The target is a bacterial AMMECR1 domain-containing protein, or possibly one domain of it.

Target sequence: MLAPAEPFPVSSEEDALARLRPGVDGLILSYGRRRATFLPQVWESLADPRQFLAQLKLKAGLAADFWHPELTLARYGARKWKETSTTR

Starting antibody Fv, numbered sequentially along each chain: VH: QVQLQQPGAELVKPGTSMKLSCKASGYTFTEEAMHWVKQRPGQGLEWIGMIDPEFLVIKYNENFKSKATLTVDKSSSTAYMQFSSLTSEDSAVYYCVRNDLPDPKSPRYGAYWGQGTTLTVSS VL: DIVLTQSPASLAVSLGQRATISCRASESVYGYGIDGLHWYQQKPGQPPKLLIFRASNRQSGIPVRFSGSGSRTDFTLTINPVEADDVATYYCHQTVQNPSTFGSGTKLEIK

Folding the sequences together gives this model.
């Protein structure tokens, strides 16, 4: 059972690519009404973060190299509330 | 159609906190980000930040990161901006704004502004 | 941050003449295949009203006498012919990079 999606605020596409965790992160991409989701197992087919994100954009109906400041990401696939509690 | 309803004026004392509201109607609230803009006479227009109401992704202008907190209430389709501690420099008109995003199949773009809340911080 | 420099800061134009307002960006506002530069009109006591989006596209309901041109870093709003109702302050706005930024404004008056 996957944990609920949580906000994944990024300052740029390069920031997103640097912080994505291959094999771990499910990713939800939103740009207005355009939305697409990859479950974590998609990494088995798309191990490169740049390709993972490009294909997610294509699934949302966006160009593979698209980026916009209002594009938002959320992620799931790992339990985050235990980590948050531990760091208190 | 798309409407963003804001209170017209608020008068508050320095050092207090204040929560400005923006009630949206005429569209699906969670489909579009809500933006906030400050306008002081002589200072022009400044972008404060935006919030994605669905997944609560927030992006701030660095200049406002310690002053403002953006939130939403999905059940009432209302966006909020809360000030941490008000000073006279916070006196301004504050707008909530919803912009349409570029749609690859339709080049239309809309910008929908609330009427603005005139905030006066005075002792 | 992208700085938008408007000129002139104020402009007095006779009724029926052409007004030309320029906006120069400190770096290109071209992104994802379009220029993310928009023009607004603001009258006292009112919110800004969108006139032109993406450099040259007139918003629905805006008279044809308003037009926009330019690309990348240099943009122009043209009002031709100027009417009394056009007395307002005009702003350019870029949305290609956060923080989005506004020009300092151009105040249009009838002389």
């Amino acid at each position: 059972m996957l944990a609920p999606a949580e906000p994944f605020p990024v300052s740029s596409e390069e920031d997103a690519l640097a912080r994505l965790r291959p094999g771990v992160d499910g990713l939800i991409l939103s740009y207005g009404r355009r939305r697409a989701t990859f479950l974590p197992q998609v990494w088995e087919s798309l191990a490169d973060p740049r390709q993972f994100l490009a294909q997610l954009k294509l699934k949302a109906g966006l160009a593979a190299d698209f980026w916009h400041p209002e594009l938002t990401l959320a992620r799931y696939g790992a339990r985050k509330w235990k980590e948050t509690s531990t760091t208190r | 159609q798309v409407q963003l309803q804001q209170p017209g004026a608020e008068l508050v004392k320095p050092g207090t906190s204040m929560k400005l509201s923006c009630k949206a109607s005429g569209y699906t609230f969670t489909e579009e980000a809500m933006h906030w803009v400050k306008q002081r006479p002589g200072q022009g227009l400044e972008w404060i930040g935006m919030i994605d109401p669905e997944f609560l992704v927030i992006k701030y202008n660095e200049n406002f990161k310690s002053k403002a907190t953006l939130t939403v209430d999905k059940s009432s389709s209302t966006a909020y901006m809360q000030f941490s501690s008000l000073t006279s420099e916070d006196s301004a008109v504050y707008y909530c704004v919803r912009n349409d995003l570029p749609d690859p199949k339709s080049p239309r773009y809309g910008a929908y502004w609330g009427q603005g809340t005139t905030l006066t911080v005075s002792s | 941050d992208i700085v938008l420099t408007q000129s002139p800061a104020s402009l007095a134009v006779s009724l029926g003449q052409r007004a030309t307002i320029s906006c120069r960006a400190s770096e290109s506002v071209y992104g994802y295949g379009i220029d993310g530069l928009h023009w607004y009109q603001q009258k006292p006591g009112q919110p800004p009203k969108l006139l032109i989006f993406r450099a040259s596209n007139r918003q629905s309901g805006i008279p044809v006498r308003f037009s926009g041109s330019g690309s990348r870093t240099d943009f122009t709003l043209t009002i031709n012919p100027v009417e009394a109702d056009d007395v307002a302050t005009y702003y350019c706005h870029q949305t290609v990079q956060n923080p989005s930024t506004f020009g300092s404004g151009t105040k249009l008056e009838i002389k």

Every structure and binding outcome here comes from computation, and none has been measured.

Round 1. Is swapping heavy aspartate 52 to leucine, in CDR-H2, predicted to be enhancing, neutral or detrimental for affinity?

Result: Enhancing, in the model, and this design becomes the incumbent. Heavy Asp52 packs against and hydrogen-bonds to target Thr72, whereas leucine only grazes target Ser30, Arg35 and Thr72. Heavy Glu31 trades its packing and salt bridge with target Arg33 for a backbone hydrogen bond to target Arg35, which also gains a salt bridge from heavy Glu54. The benefit may come from this rearrangement, or from no longer partly burying a charge.

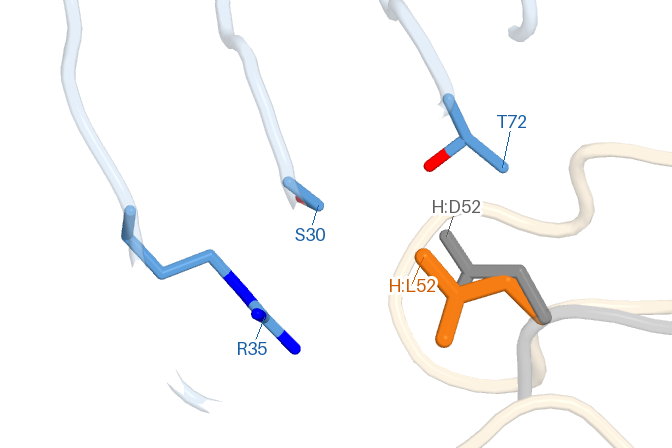
Heavy aspartate 52 to leucine beside target Ser30, Arg35 and Thr72, with the old side chain gray, the new one orange and target residues blue. Dashes in these pictures mark polar contacts in a single prediction; the discussion ignores those that don't recur across predictions.

Round 2. Could heavy glutamate 31 to aspartate, together with heavy serine 106 to leucine, weaken the modelled interaction?

Result: Yes, it likely weakens it greatly. In the incumbent, heavy Glu31 in CDR-H1 bonds to target Arg35 through its backbone, while heavy Ser106 in CDR-H3 has no consistent contact. The variant cannot be placed reliably on the target, so the loss cannot be assigned to either swap.

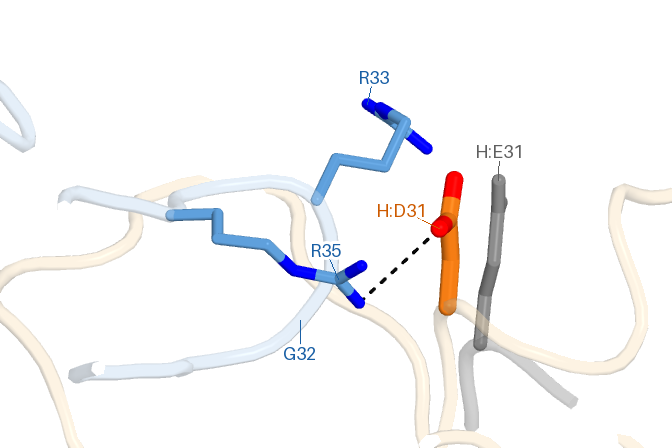
Heavy glutamate 31 to aspartate, near target Gly32, Arg33 and Arg35.

Round 3. Is a variant with heavy asparagine 99 to glutamine, in CDR-H3, expected to out-bind the incumbent?

Result: No, it is predicted to fall far short. Heavy Asn99 only brushes target Glu70, yet glutamine leaves no dependable binding arrangement. The amide is retained and the side chain grows by one carbon, which suggests that room is limited here.

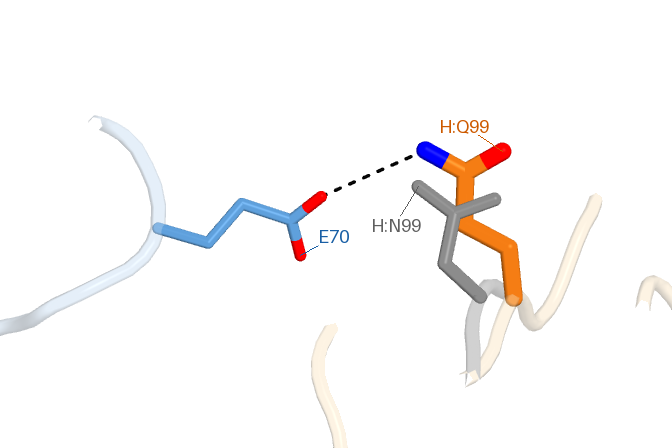
Heavy asparagine 99 to glutamine, beside target Glu70.

Round 4. In which direction do heavy glutamate 31 to aspartate and light valine 96 to glutamate shift predicted affinity?

Result: Downward; affinity likely drops. The backbone hydrogen bond from heavy 31 to target Arg35 gives way to faint contact with target Gly32 and Arg35. Light 96, in CDR-L3, skims target Pro69 before and after, and light Tyr32 gains a hydrogen bond to the backbone of target Asp65. The lost bond or the added charge could be responsible, but neither swap is tested alone.

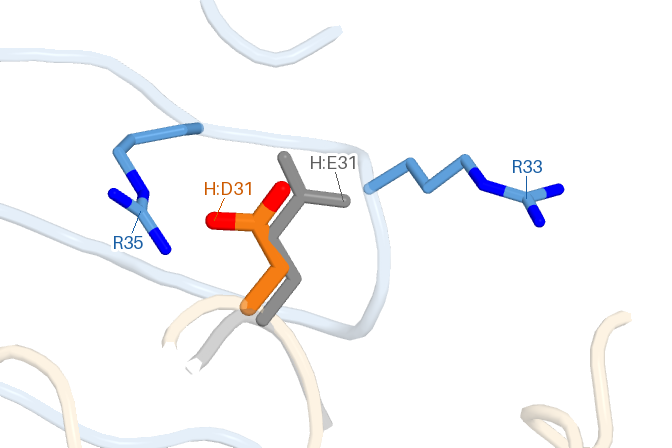
Heavy glutamate 31 to aspartate, with target Arg33 and Arg35.

Round 5. How would you classify the predicted effect of heavy aspartate 103 to glutamate plus heavy lysine 105 to tyrosine, both in CDR-H3?

Result: Detrimental, by prediction. Heavy Glu103 keeps the aspartate's salt bridge to target Arg34 and adds packing against it, while heavy Tyr105 loses the lysine's slight touch on the same arginine. These contacts do not explain the decline, but they show that preserving a salt bridge need not preserve a design's standing.

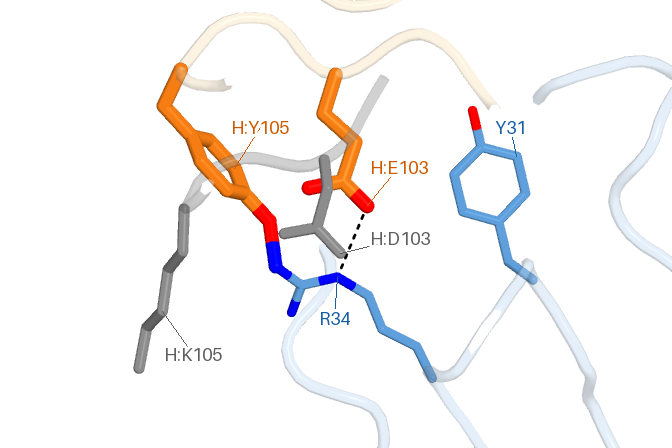
Heavy aspartate 103 to glutamate and heavy lysine 105 to tyrosine, near target Tyr31 and Arg34.

Round 6. Might heavy asparagine 99 to lysine, with heavy lysine 105 to glutamine, loosen the predicted hold on the target?

Result: Yes, it likely does. Heavy Lys99 turns a faint contact with target Glu70 into a salt bridge, and heavy Gln105 grazes target Arg34 as the lysine does. The new charge pair may not repay the cost of fitting a long side chain and stripping water from it, though the swap at 105 could also contribute.

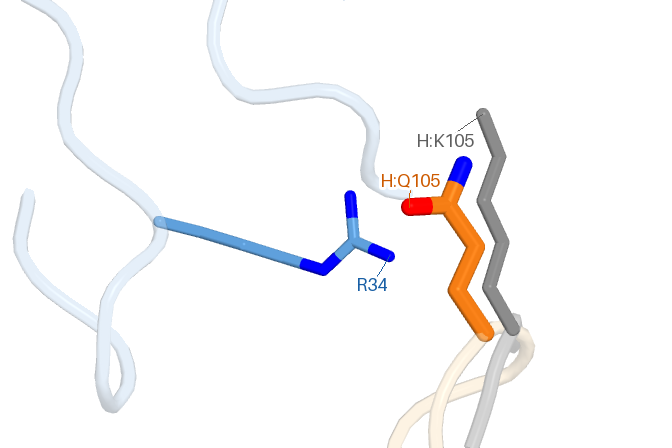
Heavy lysine 105 to glutamine, beside target Arg34.

Round 7. Can heavy leucine 101 to isoleucine, in CDR-H3, beat the incumbent in computed binding?

Result: No, it is computed to fall short. Both side chains rest against target Tyr31, Gly32 and Glu70, so the contacts offer no explanation. Isoleucine branches closer to the backbone, which may suit the loop or this surface less well.

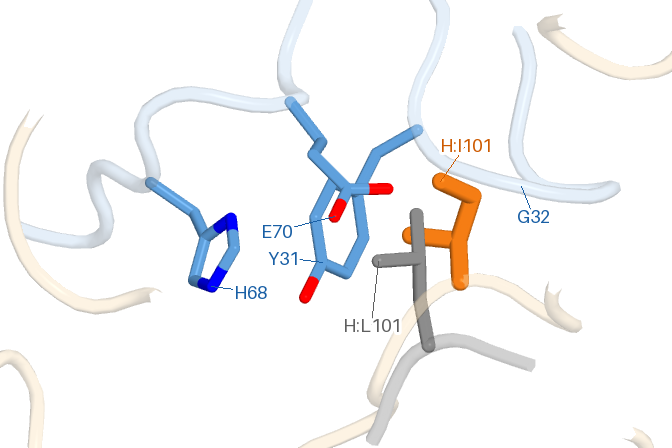
Heavy leucine 101 to isoleucine, among target Tyr31, Gly32, His68 and Glu70.

Round 8. Which way does heavy asparagine 99 to methionine move the expected affinity?

Result: Downward; affinity likely drops sharply. The asparagine's light contact with target Glu70 is replaced by a complex too uncertain to interpret. Glutamine, lysine and methionine differ in chemistry, but all are longer than asparagine and all appear in poorer designs, so a compact residue seems preferred.

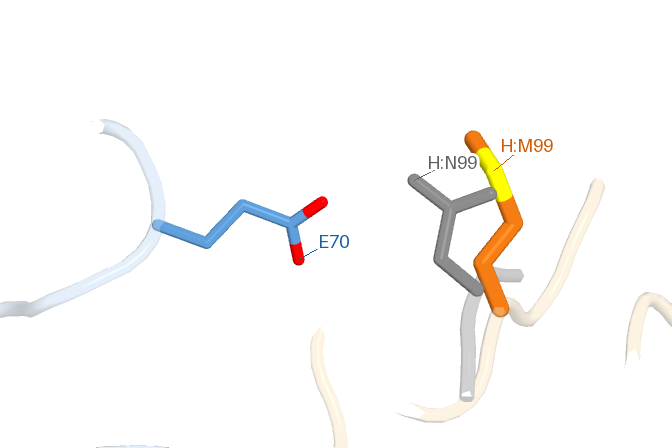
Heavy asparagine 99 to methionine, next to target Glu70.

Round 9. Are heavy proline 102 to methionine and light tyrosine 32 to serine, taken together, enhancing, neutral or detrimental in the model?

Result: Strongly detrimental to predicted affinity. Heavy Pro102 in CDR-H3 makes a backbone hydrogen bond to target Tyr31. Light Tyr32 in CDR-L1 lies against target Phe66 and Trp67 and hydrogen-bonds to the latter's backbone. The variant has no trustworthy fit. Losing the proline's rigidity, the tyrosine's aromatic surface, or both could account for that.

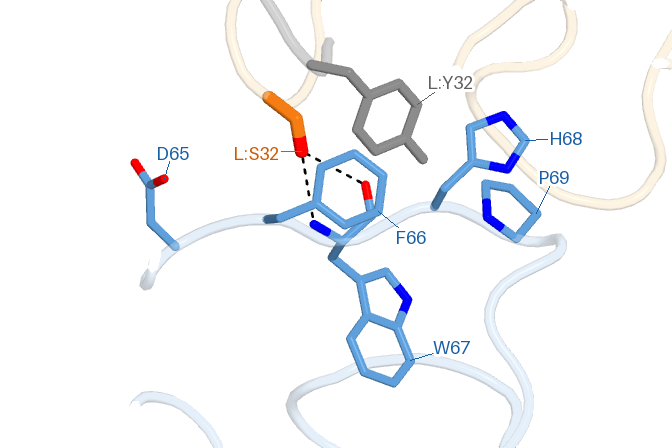
Light tyrosine 32 to serine, facing target Asp65, Phe66, Trp67, His68 and Pro69.

Round 10. Could heavy histidine 35 to tyrosine, in CDR-H1, weaken the computed interaction?

Result: Yes, it likely weakens it severely. Heavy His35 both packs against and hydrogen-bonds to target Glu70, and with tyrosine no reliable complex emerges. Tyrosine can donate a hydrogen bond too, but its longer reach probably crowds the space that receives the glutamate.

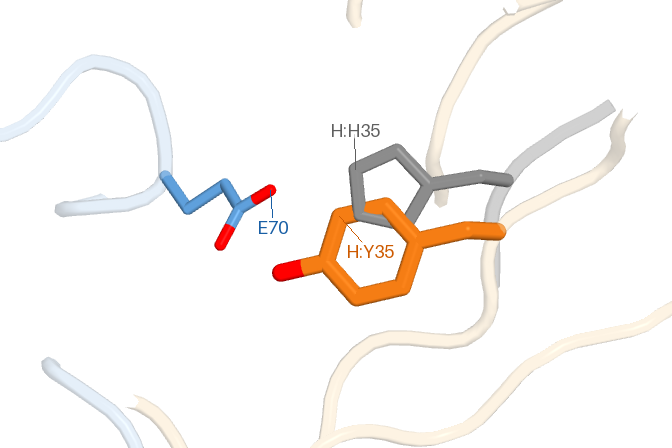
Heavy histidine 35 to tyrosine, beside target Glu70.

Round 11. Should a variant with heavy glutamate 32 to serine and heavy aspartate 103 to tryptophan out-bind the incumbent?

Result: No, the prediction puts it far behind. Heavy Glu32 in CDR-H1 merely skims target Gly32 and Arg33, while heavy Asp103 forms a salt bridge with target Arg34. The variant's placement is unresolved. Exchanging that acid for a bulky neutral ring is a plausible cause, but the two swaps are not separated.

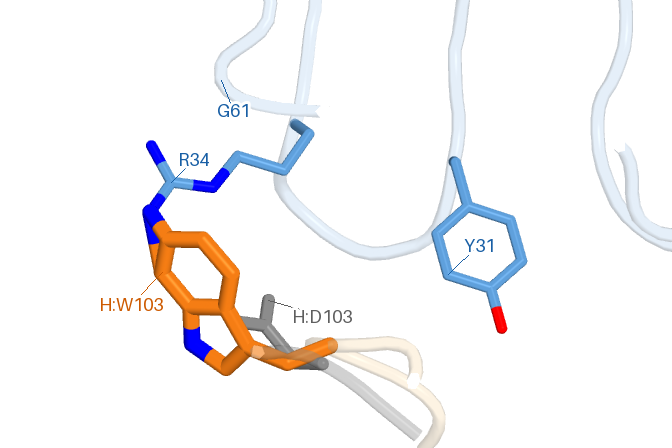
Heavy aspartate 103 to tryptophan, near target Tyr31, Arg34 and Gly61.

Round 12. Does heavy proline 102 to tyrosine send predicted affinity up, down or neither way?

Result: Down; affinity likely falls. The backbone hydrogen bond to target Tyr31 survives, but the new ring adds no contact, and heavy Glu31 loses its backbone bond to target Arg35. Proline may help by holding CDR-H3 in shape, which would also fit round 9.

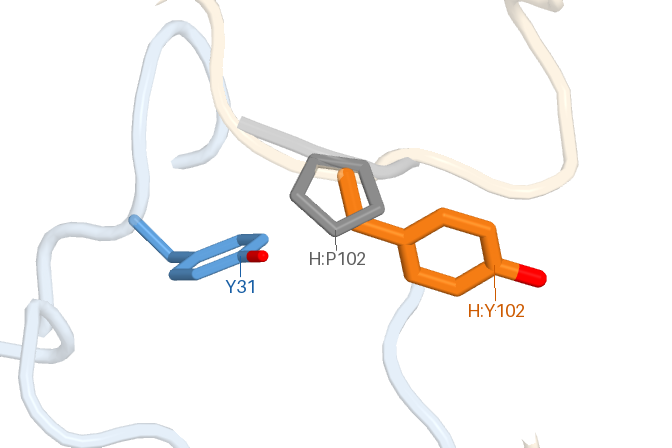
Heavy proline 102 to tyrosine, beside target Tyr31.

Round 13. How would you classify the modelled effect of light glutamine 97 to leucine, in CDR-L3?

Result: Detrimental to expected affinity. Glutamine and leucine each make only glancing contact with target Pro69. The more hydrophobic side chain finds no extra packing, and the contacts leave the drop unexplained.

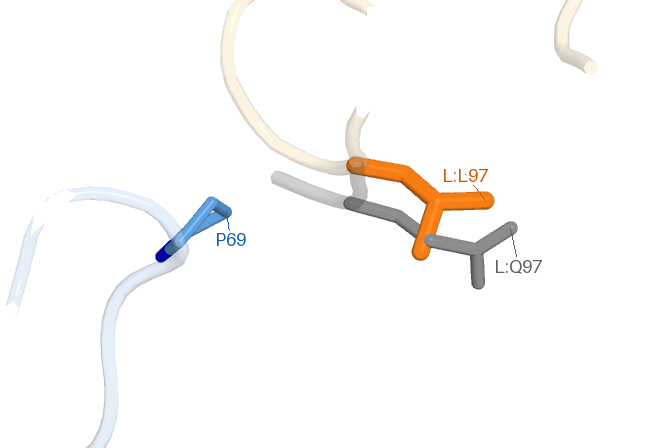
Light glutamine 97 to leucine, near target Pro69.

Round 14. Could heavy alanine 33 to asparagine, in CDR-H1, weaken the predicted interaction?

Result: Unlikely; it should strengthen it greatly, and this design becomes the incumbent, carrying heavy Leu52 with it. Alanine hardly reaches target Glu70, whereas heavy Asn33 hydrogen-bonds to both its side chain and its backbone. A short amide appears to have the right reach to satisfy these polar groups without adding a charge.

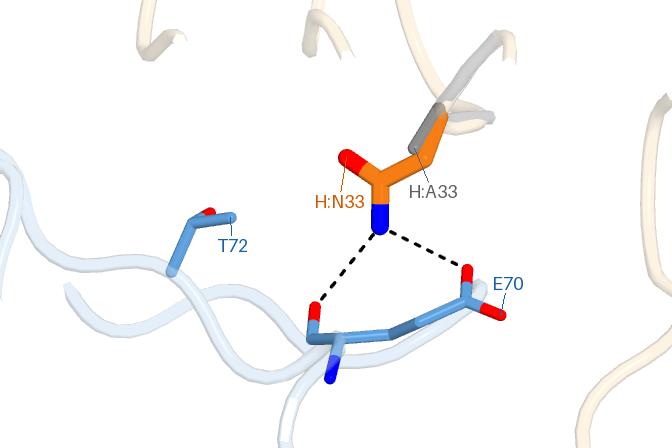
Heavy alanine 33 to asparagine, with target Glu70 and Thr72.

Round 15. Can heavy glutamate 32 to tyrosine, combined with heavy arginine 108 to methionine, out-bind the incumbent in the model?

Result: Yes, it is predicted to, and both swaps pass into the new incumbent. Heavy Tyr32 gives up the glutamate's faint touch on target Gly32 and Arg33, and heavy 108, in CDR-H3, has no lasting contact before or after. Elsewhere, heavy Glu31 now packs against target Arg33 and heavy Asp103 against target Phe66. The gain looks indirect, perhaps through loop positioning, and neither swap can be credited alone.

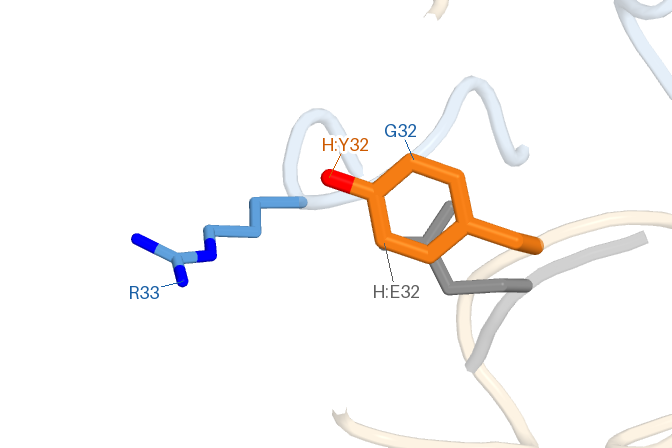
Heavy glutamate 32 to tyrosine, near target Gly32 and Arg33.

Round 16. In which direction does heavy serine 106 to tyrosine shift computed affinity?

Result: Downward; affinity likely drops. In this incumbent, heavy Ser106 hydrogen-bonds to target Arg34. Tyrosine makes no consistent contact, and heavy Asp103 loses its packing against target Leu62 and Phe66. A large side chain may unsettle the loop, as leucine here may have done in round 2.

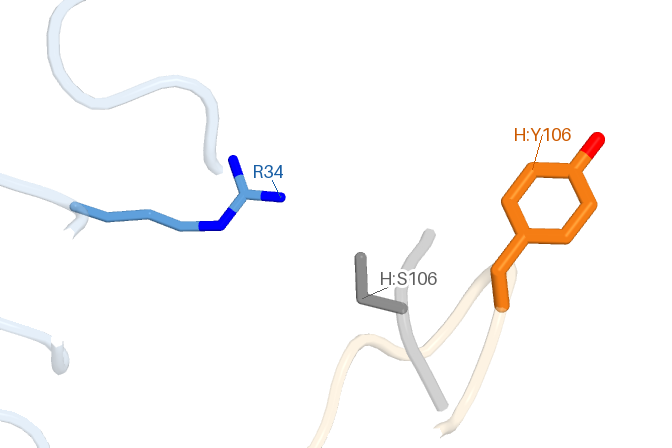
Heavy serine 106 to tyrosine, beside target Arg34.

Round 17. Is the pairing of heavy asparagine 33 to lysine and heavy leucine 101 to methionine predicted to be enhancing, neutral or detrimental?

Result: Strongly detrimental, in the model. Heavy Lys33 hydrogen-bonds to the backbones of target Ser30 and Glu70 and packs on target Thr72, but loses the asparagine's bond to the Glu70 side chain. Heavy Met101 keeps the leucine's packing on target Tyr31 and Glu70.

Around them, heavy His35 and Met50 stop packing against target Glu70, and heavy Glu31 against target Arg33. That arginine gains a salt bridge with heavy Asp100 but also sits near the like charge of heavy Arg98. A new backbone hydrogen bond from light Thr95 to target His68 does not rescue the design. Disruption around target Glu70 is a plausible cause, though neither swap is isolated.

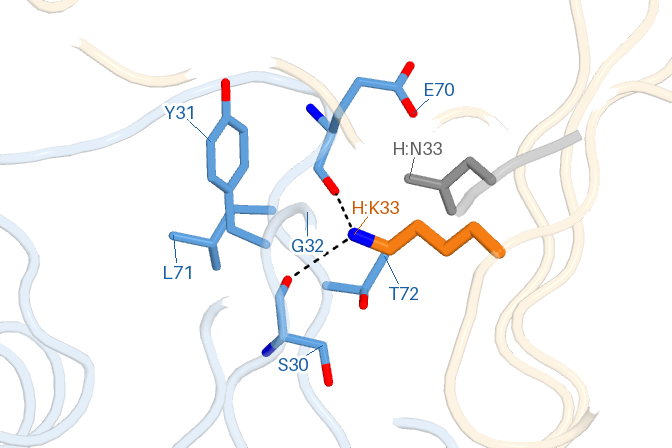
Heavy asparagine 33 to lysine, among target Ser30, Tyr31, Gly32, Glu70, Leu71 and Thr72.

Round 18. Might heavy valine 57 to isoleucine, in CDR-H2, weaken the modelled interaction?

Result: Yes, it likely weakens it greatly. Heavy Val57 nestles against target Pro7, Pro9 and Thr72, and isoleucine yields no dependable complex. A single added carbon seems to be too much for this snug site.

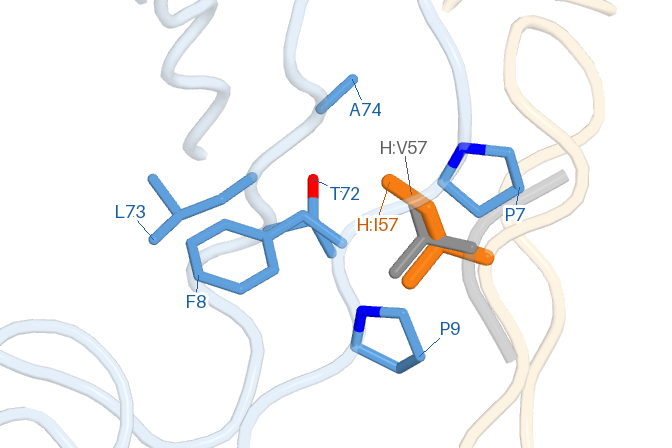
Heavy valine 57 to isoleucine, near target Pro7, Pro9 and Thr72.

The best design overall is the incumbent from round 15, predicted to bind far better than the start and with a confidently modelled interface. It carries heavy glutamate 32 to tyrosine, alanine 33 to asparagine, aspartate 52 to leucine and arginine 108 to methionine, with the light chain unchanged.

Final sequence: VH: QVQLQQPGAELVKPGTSMKLSCKASGYTFTEYNMHWVKQRPGQGLEWIGMILPEFLVIKYNENFKSKATLTVDKSSSTAYMQFSSLTSEDSAVYYCVRNDLPDPKSPMYGAYWGQGTTLTVSS VL: DIVLTQSPASLAVSLGQRATISCRASESVYGYGIDGLHWYQQKPGQPPKLLIFRASNRQSGIPVRFSGSGSRTDFTLTINPVEADDVATYYCHQTVQNPSTFGSGTKLEIK

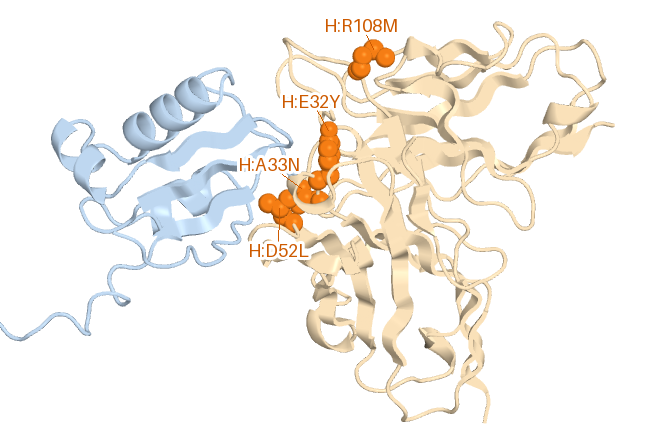
The whole final complex, with the target pale blue, the binder pale orange and side chains that differ from the start as orange spheres.

The predictions favor a binder that surrounds target Glu70 with compact hydrogen-bond donors at heavy Asn33, His35 and Asn99, supported by packing from heavy Met50 and Leu101. Beside this core, they favor leucine over aspartate at heavy 52 against target Thr72, and valine at heavy 57 against target Pro7 and Pro9. Heavy Phe55, covering target Ala5, Ile28, Arg35 and Ala74, and heavy Lys59, bonding to the backbones of target Pro69 and Leu71, also carry the interface, though neither is varied.

In CDR-H3, the favored arrangement keeps heavy Pro102 against target Tyr31, with a short acid at heavy 103 and a small hydroxyl at heavy 106 for target Arg34. Light Tyr32 supplies an aromatic face for target Phe66 and Trp67. Heavy Tyr32 and Met108 are favored as a pair, apparently in a supporting role.

The predictions argue against lengthening side chains at heavy 35, 57 and 99 and against adding bulk at heavy 102 and 106. Both designs that place a lysine beside target Glu70 also fare worse, so a close fit with short polar groups appears to suit this target better than simply offering it an opposite charge.